An arginine sits in an acidic stretch of this target, with aspartates before and after it in the sequence and a phenylalanine close by. A binder that settles here has to live with both signs of charge and still find something greasy to hold. The target is a chitin-binding type-3 domain-containing protein, and the sequence shown may be only one domain of it.

Target sequence: MSGDPMAALASAIYLARLQLETLADTDDKRLRASGLYPEWAPGDHRQGERYNARDQTWECFSDYDNAVYPDIRPGEAAWYTFNRPLHGTSPETARPFVPVQGAHDLYRAGEYMIWTDGGMYRCLRDTNFSPEDSPADWEITE

The arginine is R125. Its acidic neighbours are D126, D133 and D137, and the phenylalanine is F129. Another part of the site, from V100 to L106, offers small residues, a histidine (H104) and a leucine (L106). The binder is an antibody Fv. H: marks its heavy chain and L: its light chain, each numbered sequentially from its first residue, and a residue with no prefix belongs to the target.

Starting design: VH: QVQLVESGAEVKKPGSSVKVSCKASGGIDDRDGISWVRQAPGRGLEWMGRFDFNKGETNYAQNFPGRVTITADKSTSTVYMELRSLTSDDTAVYYCARYNFLFKLDVWGQGTMVTVSS VL: AIRMTQSPSTLSASVGDRVTITCRASQTVALNLAWYQQKPGKAPKLLIYDASTLQSGVPSRFSGSGSGTEFTLTISSLQPDDFATYYCQQDSRNSPATFGQGTRLEIK

A model of the two together, with the target as the first chain:
Amino acid sequence: MSGDPMAALASAIYLARLQLETLADTDDKRLRASGLYPEWAPGDHRQGERYNARDQTWECFSDYDNAVYPDIRPGEAAWYTFNRPLHGTSPETARPFVPVQGAHDLYRAGEYMIWTDGGMYRCLRDTNFSPEDSPADWEITE
Amino acid sequence: QVQLVESGAEVKKPGSSVKVSCKASGGIDDRDGISWVRQAPGRGLEWMGRFDFNKGETNYAQNFPGRVTITADKSTSTVYMELRSLTSDDTAVYYCARYNFLFKLDVWGQGTMVTVSS
Amino acid sequence: AIRMTQSPSTLSASVGDRVTITCRASQTVALNLAWYQQKPGKAPKLLIYDASTLQSGVPSRFSGSGSGTEFTLTISSLQPDDFATYYCQQDSRNSPATFGQGTRLEIK
Repeated sequence: MSGDPMAALASAIYLARLQLETLADTDDKRLRASGLYPEWAPGDHRQGERYNARDQTWECFSDYDNAVYPDIRPGEAAWYTFNRPLHGTSPETARPFVPVQGAHDLYRAGEYMIWTDGGMYRCLRDTNFSPEDSPADWEITE
Repeated sequence: QVQLVESGAEVKKPGSSVKVSCKASGGIDDRDGISWVRQAPGRGLEWMGRFDFNKGETNYAQNFPGRVTITADKSTSTVYMELRSLTSDDTAVYYCARYNFLFKLDVWGQGTMVTVSS
Repeated sequence: AIRMTQSPSTLSASVGDRVTITCRASQTVALNLAWYQQKPGKAPKLLIYDASTLQSGVPSRFSGSGSGTEFTLTISSLQPDDFATYYCQQDSRNSPATFGQGTRLEIK
């Protein structure tokens, strides 16, 4: 006895994703609803897509196709040239630290992350540095 | 409000060295760096290297192998670029520029003319 | 080292024209691309960083676009002050920076 409950769930997910694209206009809002984004899989990816991988939610900022470039995938160096992590502005949206690649993915004052020591840190001023490299940019909160 | 002031013009003989200074009036943030860029007469801009104040790290262009040394005195906010084994091809204006944490060269020195002539 | 190639090398245009200068990288530079303007005898001036972000004080007729390996500087309506040489530059903290060879914009 399948079909009707699964079809209703698929329709609800589709509608929720459609509303997410119109209602969430900050990284923090997107992270609070991050369970609605699909898990990343190899394929044709377009600028503006968002997906989950490796305990992060990512935004594609440049088109790529894994059929042509199979090494653009989570954990590989090439990944960061096409994808940026979303940054949360509350403890509930903190995600593991991702090294900054440029002005497009720096941490801004008020943003939270989880450092490699397991501690939660709040960014005190806009930075491309880790707590190890520039402790003055960060405040441990837990 | 940061201004970069470079040392004065120099005339050098082939085989010698030149050391150009770049002083940041108004100070330099620990997150900033100084890049060196040269321009031969009638030619384009050529990046030479960078000093990063955070860890005192340097990064050099590969087309000056072993010839460039960039050093700094953080207490005076001054960065030095030394170019060794000069030839006439090194005749150029040498600029310093602030490399900031937004990955941009937003403040430039006035340029130092170095002439290599026998 | 990442090679940056600009086209055209020289561009002739009139006041009021829309002009486009392109910059191609030999490998992806993500969004780490800046545009500079230089007039004879002067230091370069930053126009755009992070591919499309306008530097403070730069007129809005300048715009940048692109990502990865192909980038464009557009001047929507040329003014007399815009006749200069334009350079793109890639720069990330982890590797040597490089400039494009330049595009000289001349009055027609």

All structures and binding outcomes here are computed, not measured; they are plausible, but remain predictions. Each variant is made from the best design so far and compared with it. Try to answer each question before reading on.

Comment on whether H:K55R, a mutation in CDR-H2, favours or disfavours binding to the target.

Result: It is predicted to do neither, so the best design so far stays as it is. H:K55 packs against D133 and forms a salt bridge with it, and H:R55 does the same. Lysine and arginine are both long and positively charged, which probably explains why the exchange matters so little beside an aspartate. H:D29 also gains a salt bridge with R125, with no visible benefit.

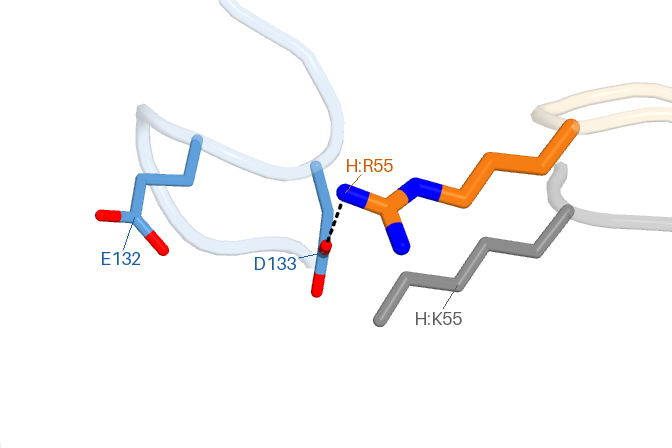
Close-up of H:K55R near E132 and D133, with the old side chain in gray, the new one in orange and the target's residues in blue. Throughout, dashed lines are the polar contacts of just the one model drawn; some don't hold up in repeat predictions, and the text doesn't count them.

Determine whether binding rises after H:F101Y, a mutation in CDR-H3.

Result: Yes, predicted binding rises, and H:Y101 is carried forward. Both the old and the new side chain pack on L106 and D126, while the residue's own backbone keeps a hydrogen bond to N128. Tyrosine stays aromatic but adds a polar hydroxyl, which may suit a spot that is part greasy, part charged. H:D29 also gains a salt bridge with R125, so the improvement may not come from position 101 alone.

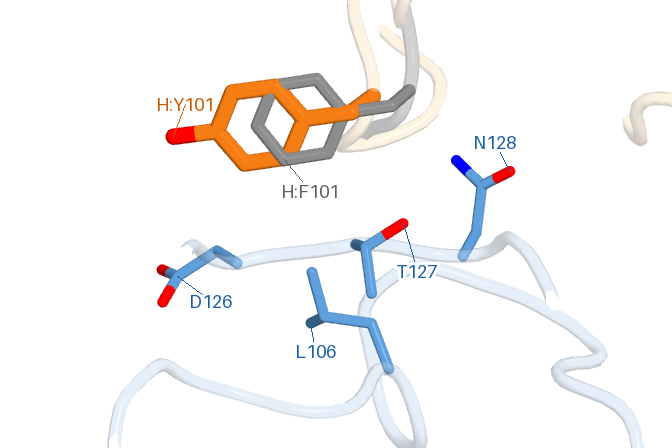
Close-up of H:F101Y with L106, D126, T127 and N128 of the target.

Predict the outcome of L:N32S, a mutation in CDR-L1, on complex formation with the target.

Result: Complex formation is predicted to be disfavoured, and L:N32 stays. The asparagine side chain hydrogen-bonds to the backbone of Q101, and the serine still makes that bond. The listed contacts therefore don't explain the loss. Serine is smaller, so it may simply fill the space less well.

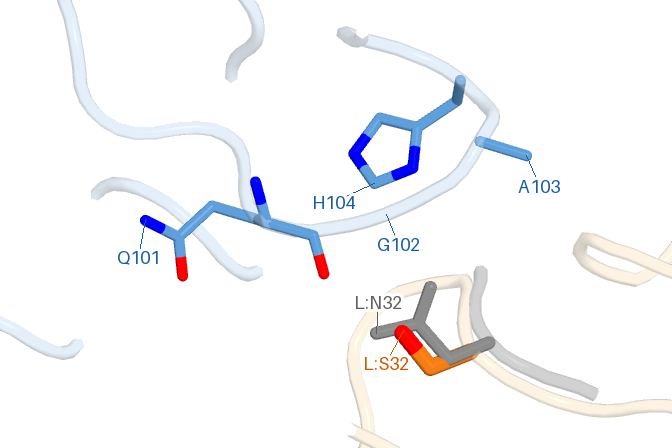
Close-up of L:N32S with Q101, G102, A103 and H104 of the target.

Comment on whether L:N32Y, a larger mutation at the same position, favours or disfavours binding to the target.

Result: It disfavours predicted binding, and by a wide margin, so asparagine stays again. Yet the contacts multiply: L:Y32 hydrogen-bonds to the backbone of Q101 and G102 and packs on Y80, Q101, G102 and H104. Around it, H:F103 gives up V100 for Q101, and L:A30 gives up F61 for Y80. The likely reading is that a bulky ring forces its neighbours to shift, and that the new contacts don't repay the cost. More contact is not always better contact.

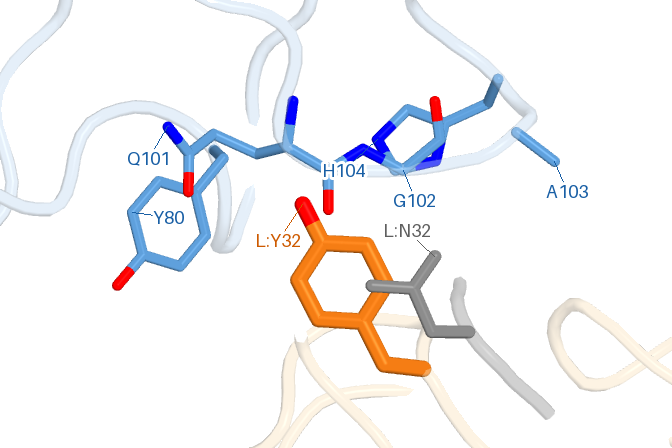
Close-up of L:N32Y with Y80, Q101, G102, A103 and H104 of the target.

Determine whether binding rises after H:N54G, a mutation in CDR-H2.

Result: No, predicted binding stays flat, and H:N54 is kept. The asparagine packs on F129 and its side chain hydrogen-bonds to the backbone of D133. Glycine, which has no side chain to offer, leaves only a faint touch on both residues. Salt bridging from H:D30 to R125 and packing of L:A30 on T81 disappear as well. That so much can go at so little predicted cost suggests that these contacts contribute modestly, though the contacts alone can't show why.

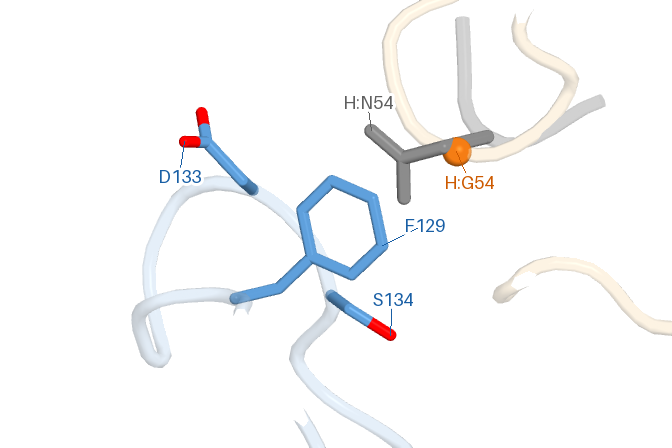
Close-up of H:N54G with F129, D133 and S134 of the target.

Predict the outcome of H:D29T, a mutation in CDR-H1, on complex formation with the target.

Result: It is predicted to leave complex formation about where it was, and H:D29 stays. The aspartate forms a salt bridge with R125, whereas the uncharged threonine has no steady contact with the target. H:D30 loses its own bridge to R125 too, while H:R31 gains one with D137. That new pairing of opposite charges may offset what is lost.

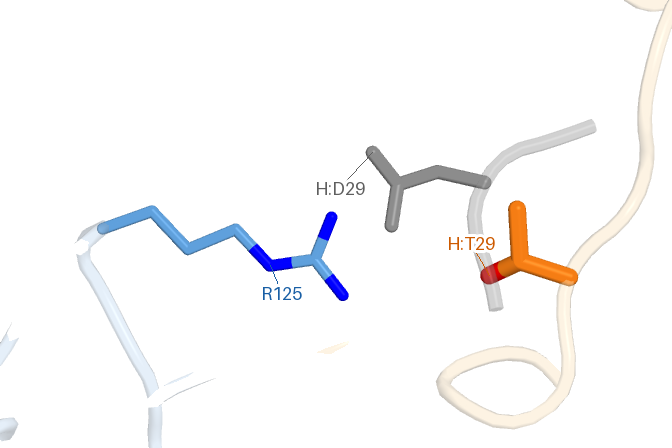
Close-up of H:D29T with R125 of the target.

Comment on whether H:D30Y, a mutation one position further along CDR-H1, favours or disfavours binding to the target.

Result: It disfavours predicted binding, and H:D30 is retained. The aspartate's salt bridge with R125 goes, and the tyrosine packs on S134 and hydrogen-bonds to it instead. Tyrosine carries no charge to answer the arginine's, so the swap probably gives up an attraction that the serine contact doesn't replace.

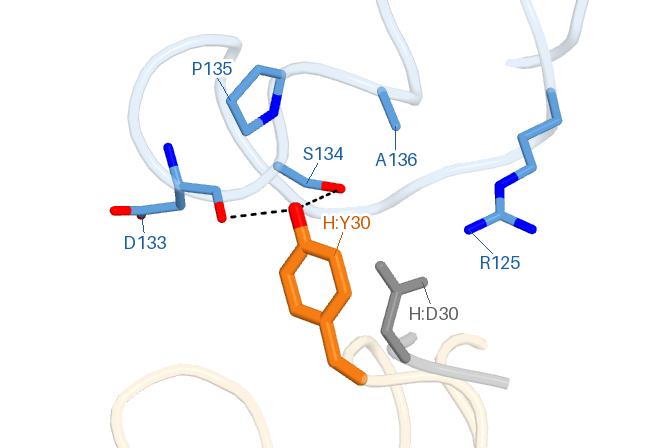
Close-up of H:D30Y with R125, D133, S134, P135 and A136 of the target.

Determine whether binding rises after H:R31T, a mutation in CDR-H1.

Result: No, predicted binding falls steeply, and H:R31 stays. This arginine packs on R125 and F129, and its side chain hydrogen-bonds to the backbone of D126. It does so despite lying close to R125, which has the same charge. With threonine, the modelling no longer settles on a trustworthy arrangement of the complex, so there are no new contacts to read. Threonine is short and uncharged, and probably can't stand in for a long side chain here.

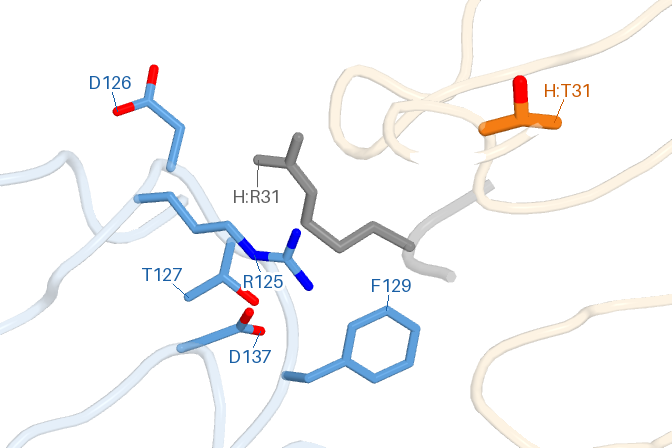
Close-up of H:R31T, with the variant laid onto the earlier design's pose, near R125, D126, T127, F129 and D137.

Predict the outcome of H:Y101E, a mutation in CDR-H3, on complex formation with the target.

Result: Complex formation is predicted to be strongly disfavoured, and the tyrosine stays. The residue's backbone still hydrogen-bonds to N128, but packing on L106 and D126 is gone. Elsewhere, H:D30 loses its bridge to R125, H:F103 its packing on V100, and L:A30 its packing on T81. A negative charge is a poor match for a leucine and an aspartate, which is the likeliest reason for the drop.

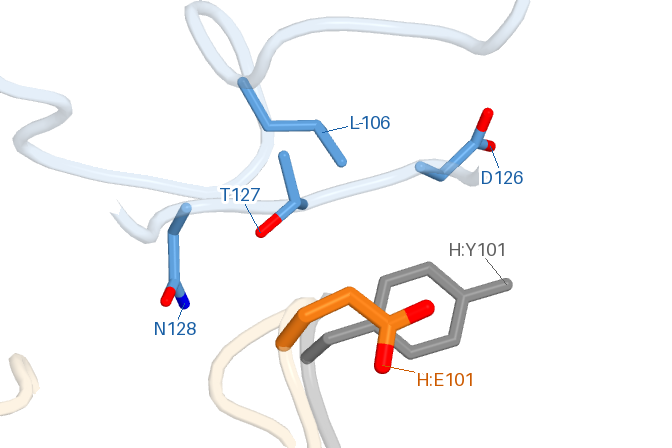
Close-up of H:Y101E with L106, D126, T127 and N128 of the target.

Comment on whether H:R31E, which reverses the charge at this CDR-H1 position, favours or disfavours binding to the target.

Result: It strongly disfavours predicted binding, and arginine is kept once more. Glutamate would remove the like charge beside R125, so a gain might seem reasonable. Instead the model again finds no dependable placement for the complex. The arginine's packing on R125 and F129 and its bond to the backbone of D126 can't be assumed to survive. The acidic residues nearby probably make a negative side chain unwelcome.

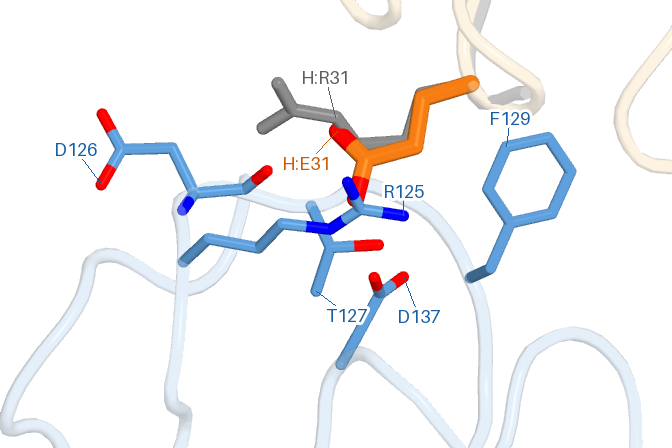
Close-up of H:R31E, with the variant laid onto the earlier design's pose, near R125, D126, T127, F129 and D137.

Determine whether binding rises after H:L102I, a mutation in CDR-H3.

Result: No, predicted binding falls, and leucine stays. Both side chains pack on A103 and L106, but the neighbouring H:Y101 loses its packing on L106. Leucine and isoleucine are equally greasy and differ in shape, so a small misfit in the loop is a plausible cause, though not a proven one.

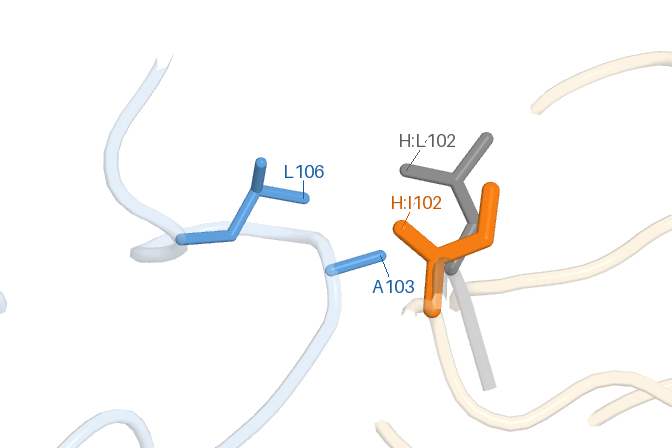
Close-up of H:L102I with A103 and L106 of the target.

Predict the outcome of H:K104I, a mutation in CDR-H3, on complex formation with the target.

Result: Complex formation is predicted to be favoured, and H:I104 is carried forward. Neither lysine nor isoleucine has a steady contact with the target, so any effect must be indirect. Elsewhere, H:R31 gains a salt bridge with D137, while H:D30 loses the one with R125 and H:L102 stops packing on L106. These mixed changes don't settle the matter; perhaps the greasy side chain helps the antibody hold its own loop in shape.

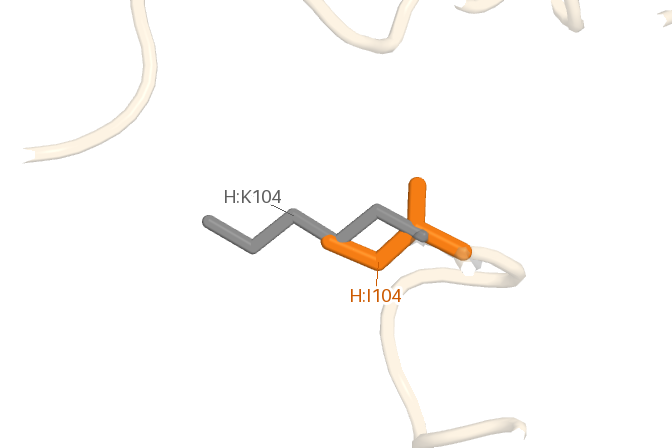
Close-up of H:K104I, where no target residue is close enough to be drawn.

Comment on whether H:L102I, now tried with H:I104 in place, favours or disfavours binding to the target.

Result: It disfavours predicted binding in this setting too, and leucine remains. H:L102 now packs on A103 alone, while the isoleucine packs on both A103 and L106. An extra greasy contact thus comes with a worse outcome, which the contacts don't explain. As before, the difference in side-chain shape is the simplest suspect.

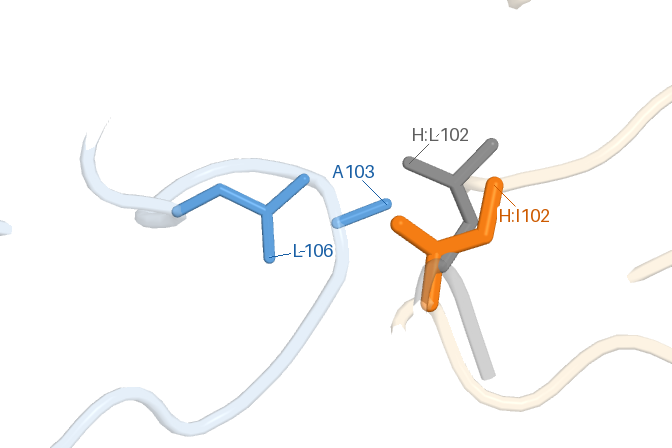
Close-up of H:L102I, made alongside H:I104, with A103 and L106 of the target.

Determine whether binding rises after H:F103M, a mutation in CDR-H3.

Result: No, predicted binding falls, and the phenylalanine stays. It packs on V100, Q101, G102 and N128, and methionine keeps all of these but V100. Methionine is greasy but flexible and not aromatic, so it probably fills this spot less firmly than a ring does.

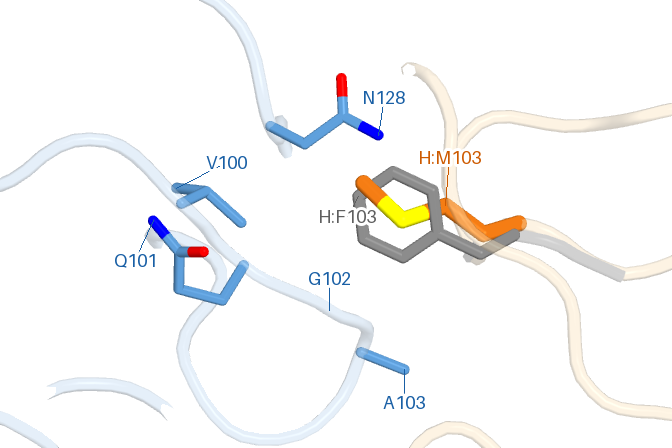
Close-up of H:F103M with V100, Q101, G102, A103 and N128 of the target.

Predict the outcome of H:F103Y, which keeps a ring at that position, on complex formation with the target.

Result: Complex formation is predicted to be disfavoured, and phenylalanine holds its place. Tyrosine, like methionine, packs on Q101, G102 and N128 but loses V100. The ring is still there, so aromaticity alone isn't enough; the added hydroxyl is probably less at home beside a greasy valine.

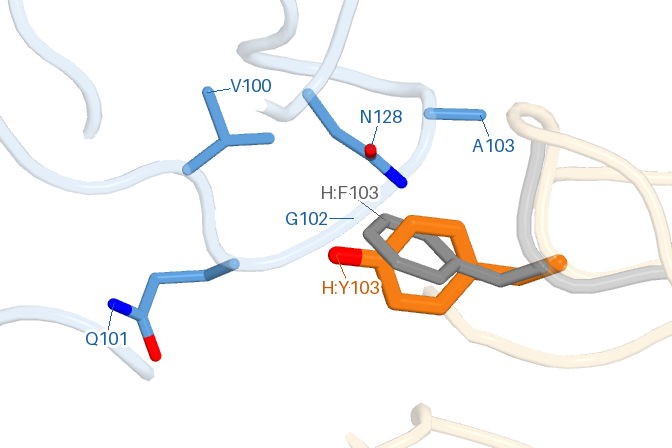
Close-up of H:F103Y with V100, Q101, G102, A103 and N128 of the target.

Comment on whether H:L102R, a mutation in CDR-H3, favours or disfavours binding to the target.

Result: It favours predicted binding, and H:R102 is carried forward. Surprisingly, the leucine's packing on A103 shrinks to a light touch on A103 and L106. Direct contact therefore doesn't account for the improvement. A long, positively charged side chain may benefit from the generally acidic surroundings, but no salt bridge appears to confirm it.

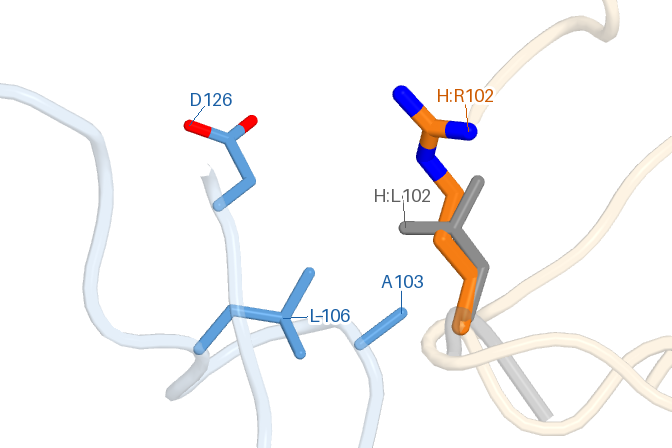
Close-up of H:L102R with A103, L106 and D126 of the target.

Determine whether binding rises after H:Y101D, a mutation in CDR-H3.

Result: No, predicted binding falls sharply, and tyrosine stays. It packs on L106 and D126, with its backbone bonded to N128, whereas the aspartate variant yields no reliable pose to compare. Aspartate is small and negatively charged, so it probably offers L106 little and is repelled by D126.

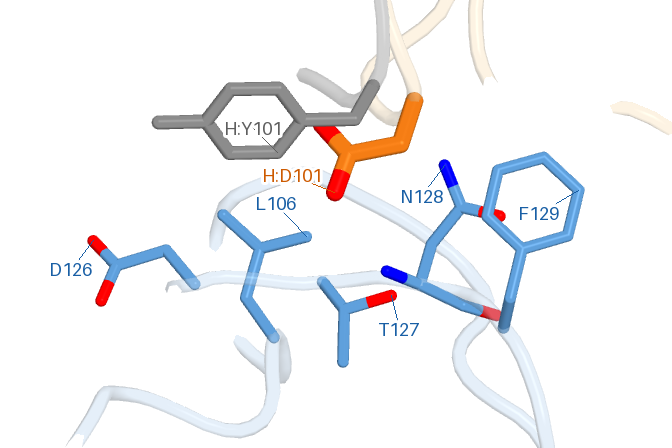
Close-up of H:Y101D, with the variant laid onto the earlier design's pose, near L106, D126, T127, N128 and F129.

The overall best design therefore carries H:F101Y, H:K104I and H:L102R together, and is predicted to bind far better than the starting design.

Final design: VH: QVQLVESGAEVKKPGSSVKVSCKASGGIDDRDGISWVRQAPGRGLEWMGRFDFNKGETNYAQNFPGRVTITADKSTSTVYMELRSLTSDDTAVYYCARYNYRFILDVWGQGTMVTVSS VL: AIRMTQSPSTLSASVGDRVTITCRASQTVALNLAWYQQKPGKAPKLLIYDASTLQSGVPSRFSGSGSGTEFTLTISSLQPDDFATYYCQQDSRNSPATFGQGTRLEIK

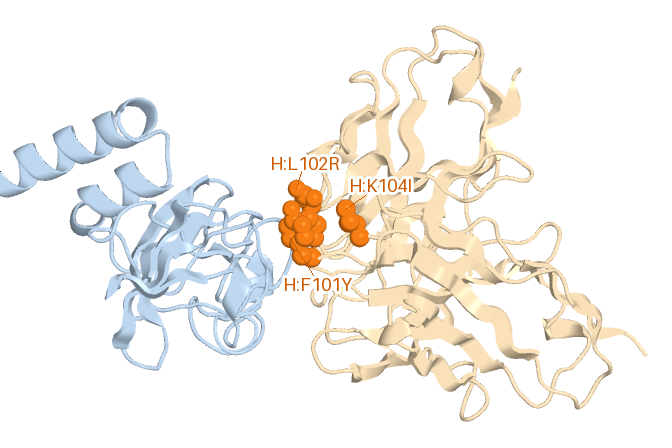
The whole final complex, with the target in pale blue, the binder in pale orange and the side chains that differ from the start as orange spheres.

What does this target want from a binder? Around R125, the predictions favour a long, positive side chain at H:31. In the final model H:R31 packs on R125, F129, S134 and D137, and forms a salt bridge with D137; neutral threonine and acidic glutamate both fare far worse. An acid at H:30 is favoured over tyrosine, while H:29 tolerates losing its charge. At H:55 either lysine or arginine can pair with D133, and H:54 seems forgiving, since even glycine is tolerated.

Against L106 and D126, the predictions favour an aromatic side chain at H:101, with tyrosine ahead of phenylalanine and acids to be avoided. H:103 wants phenylalanine, whose packing on V100 is lost with both methionine and tyrosine. At H:102 arginine is preferred to leucine, and leucine to isoleucine, while isoleucine beats lysine at H:104; the contacts explain neither preference well.

On the light chain, L:32 favours asparagine, with serine weaker and bulky tyrosine much weaker. L:A30, L:L31 and L:D50 also touch the target in the final model, around F61, T81, A103 and H104, but no mutation tests them, so their importance remains open. The broad lesson is to match charge and shape at each position, and not to count contacts as if each were worth the same.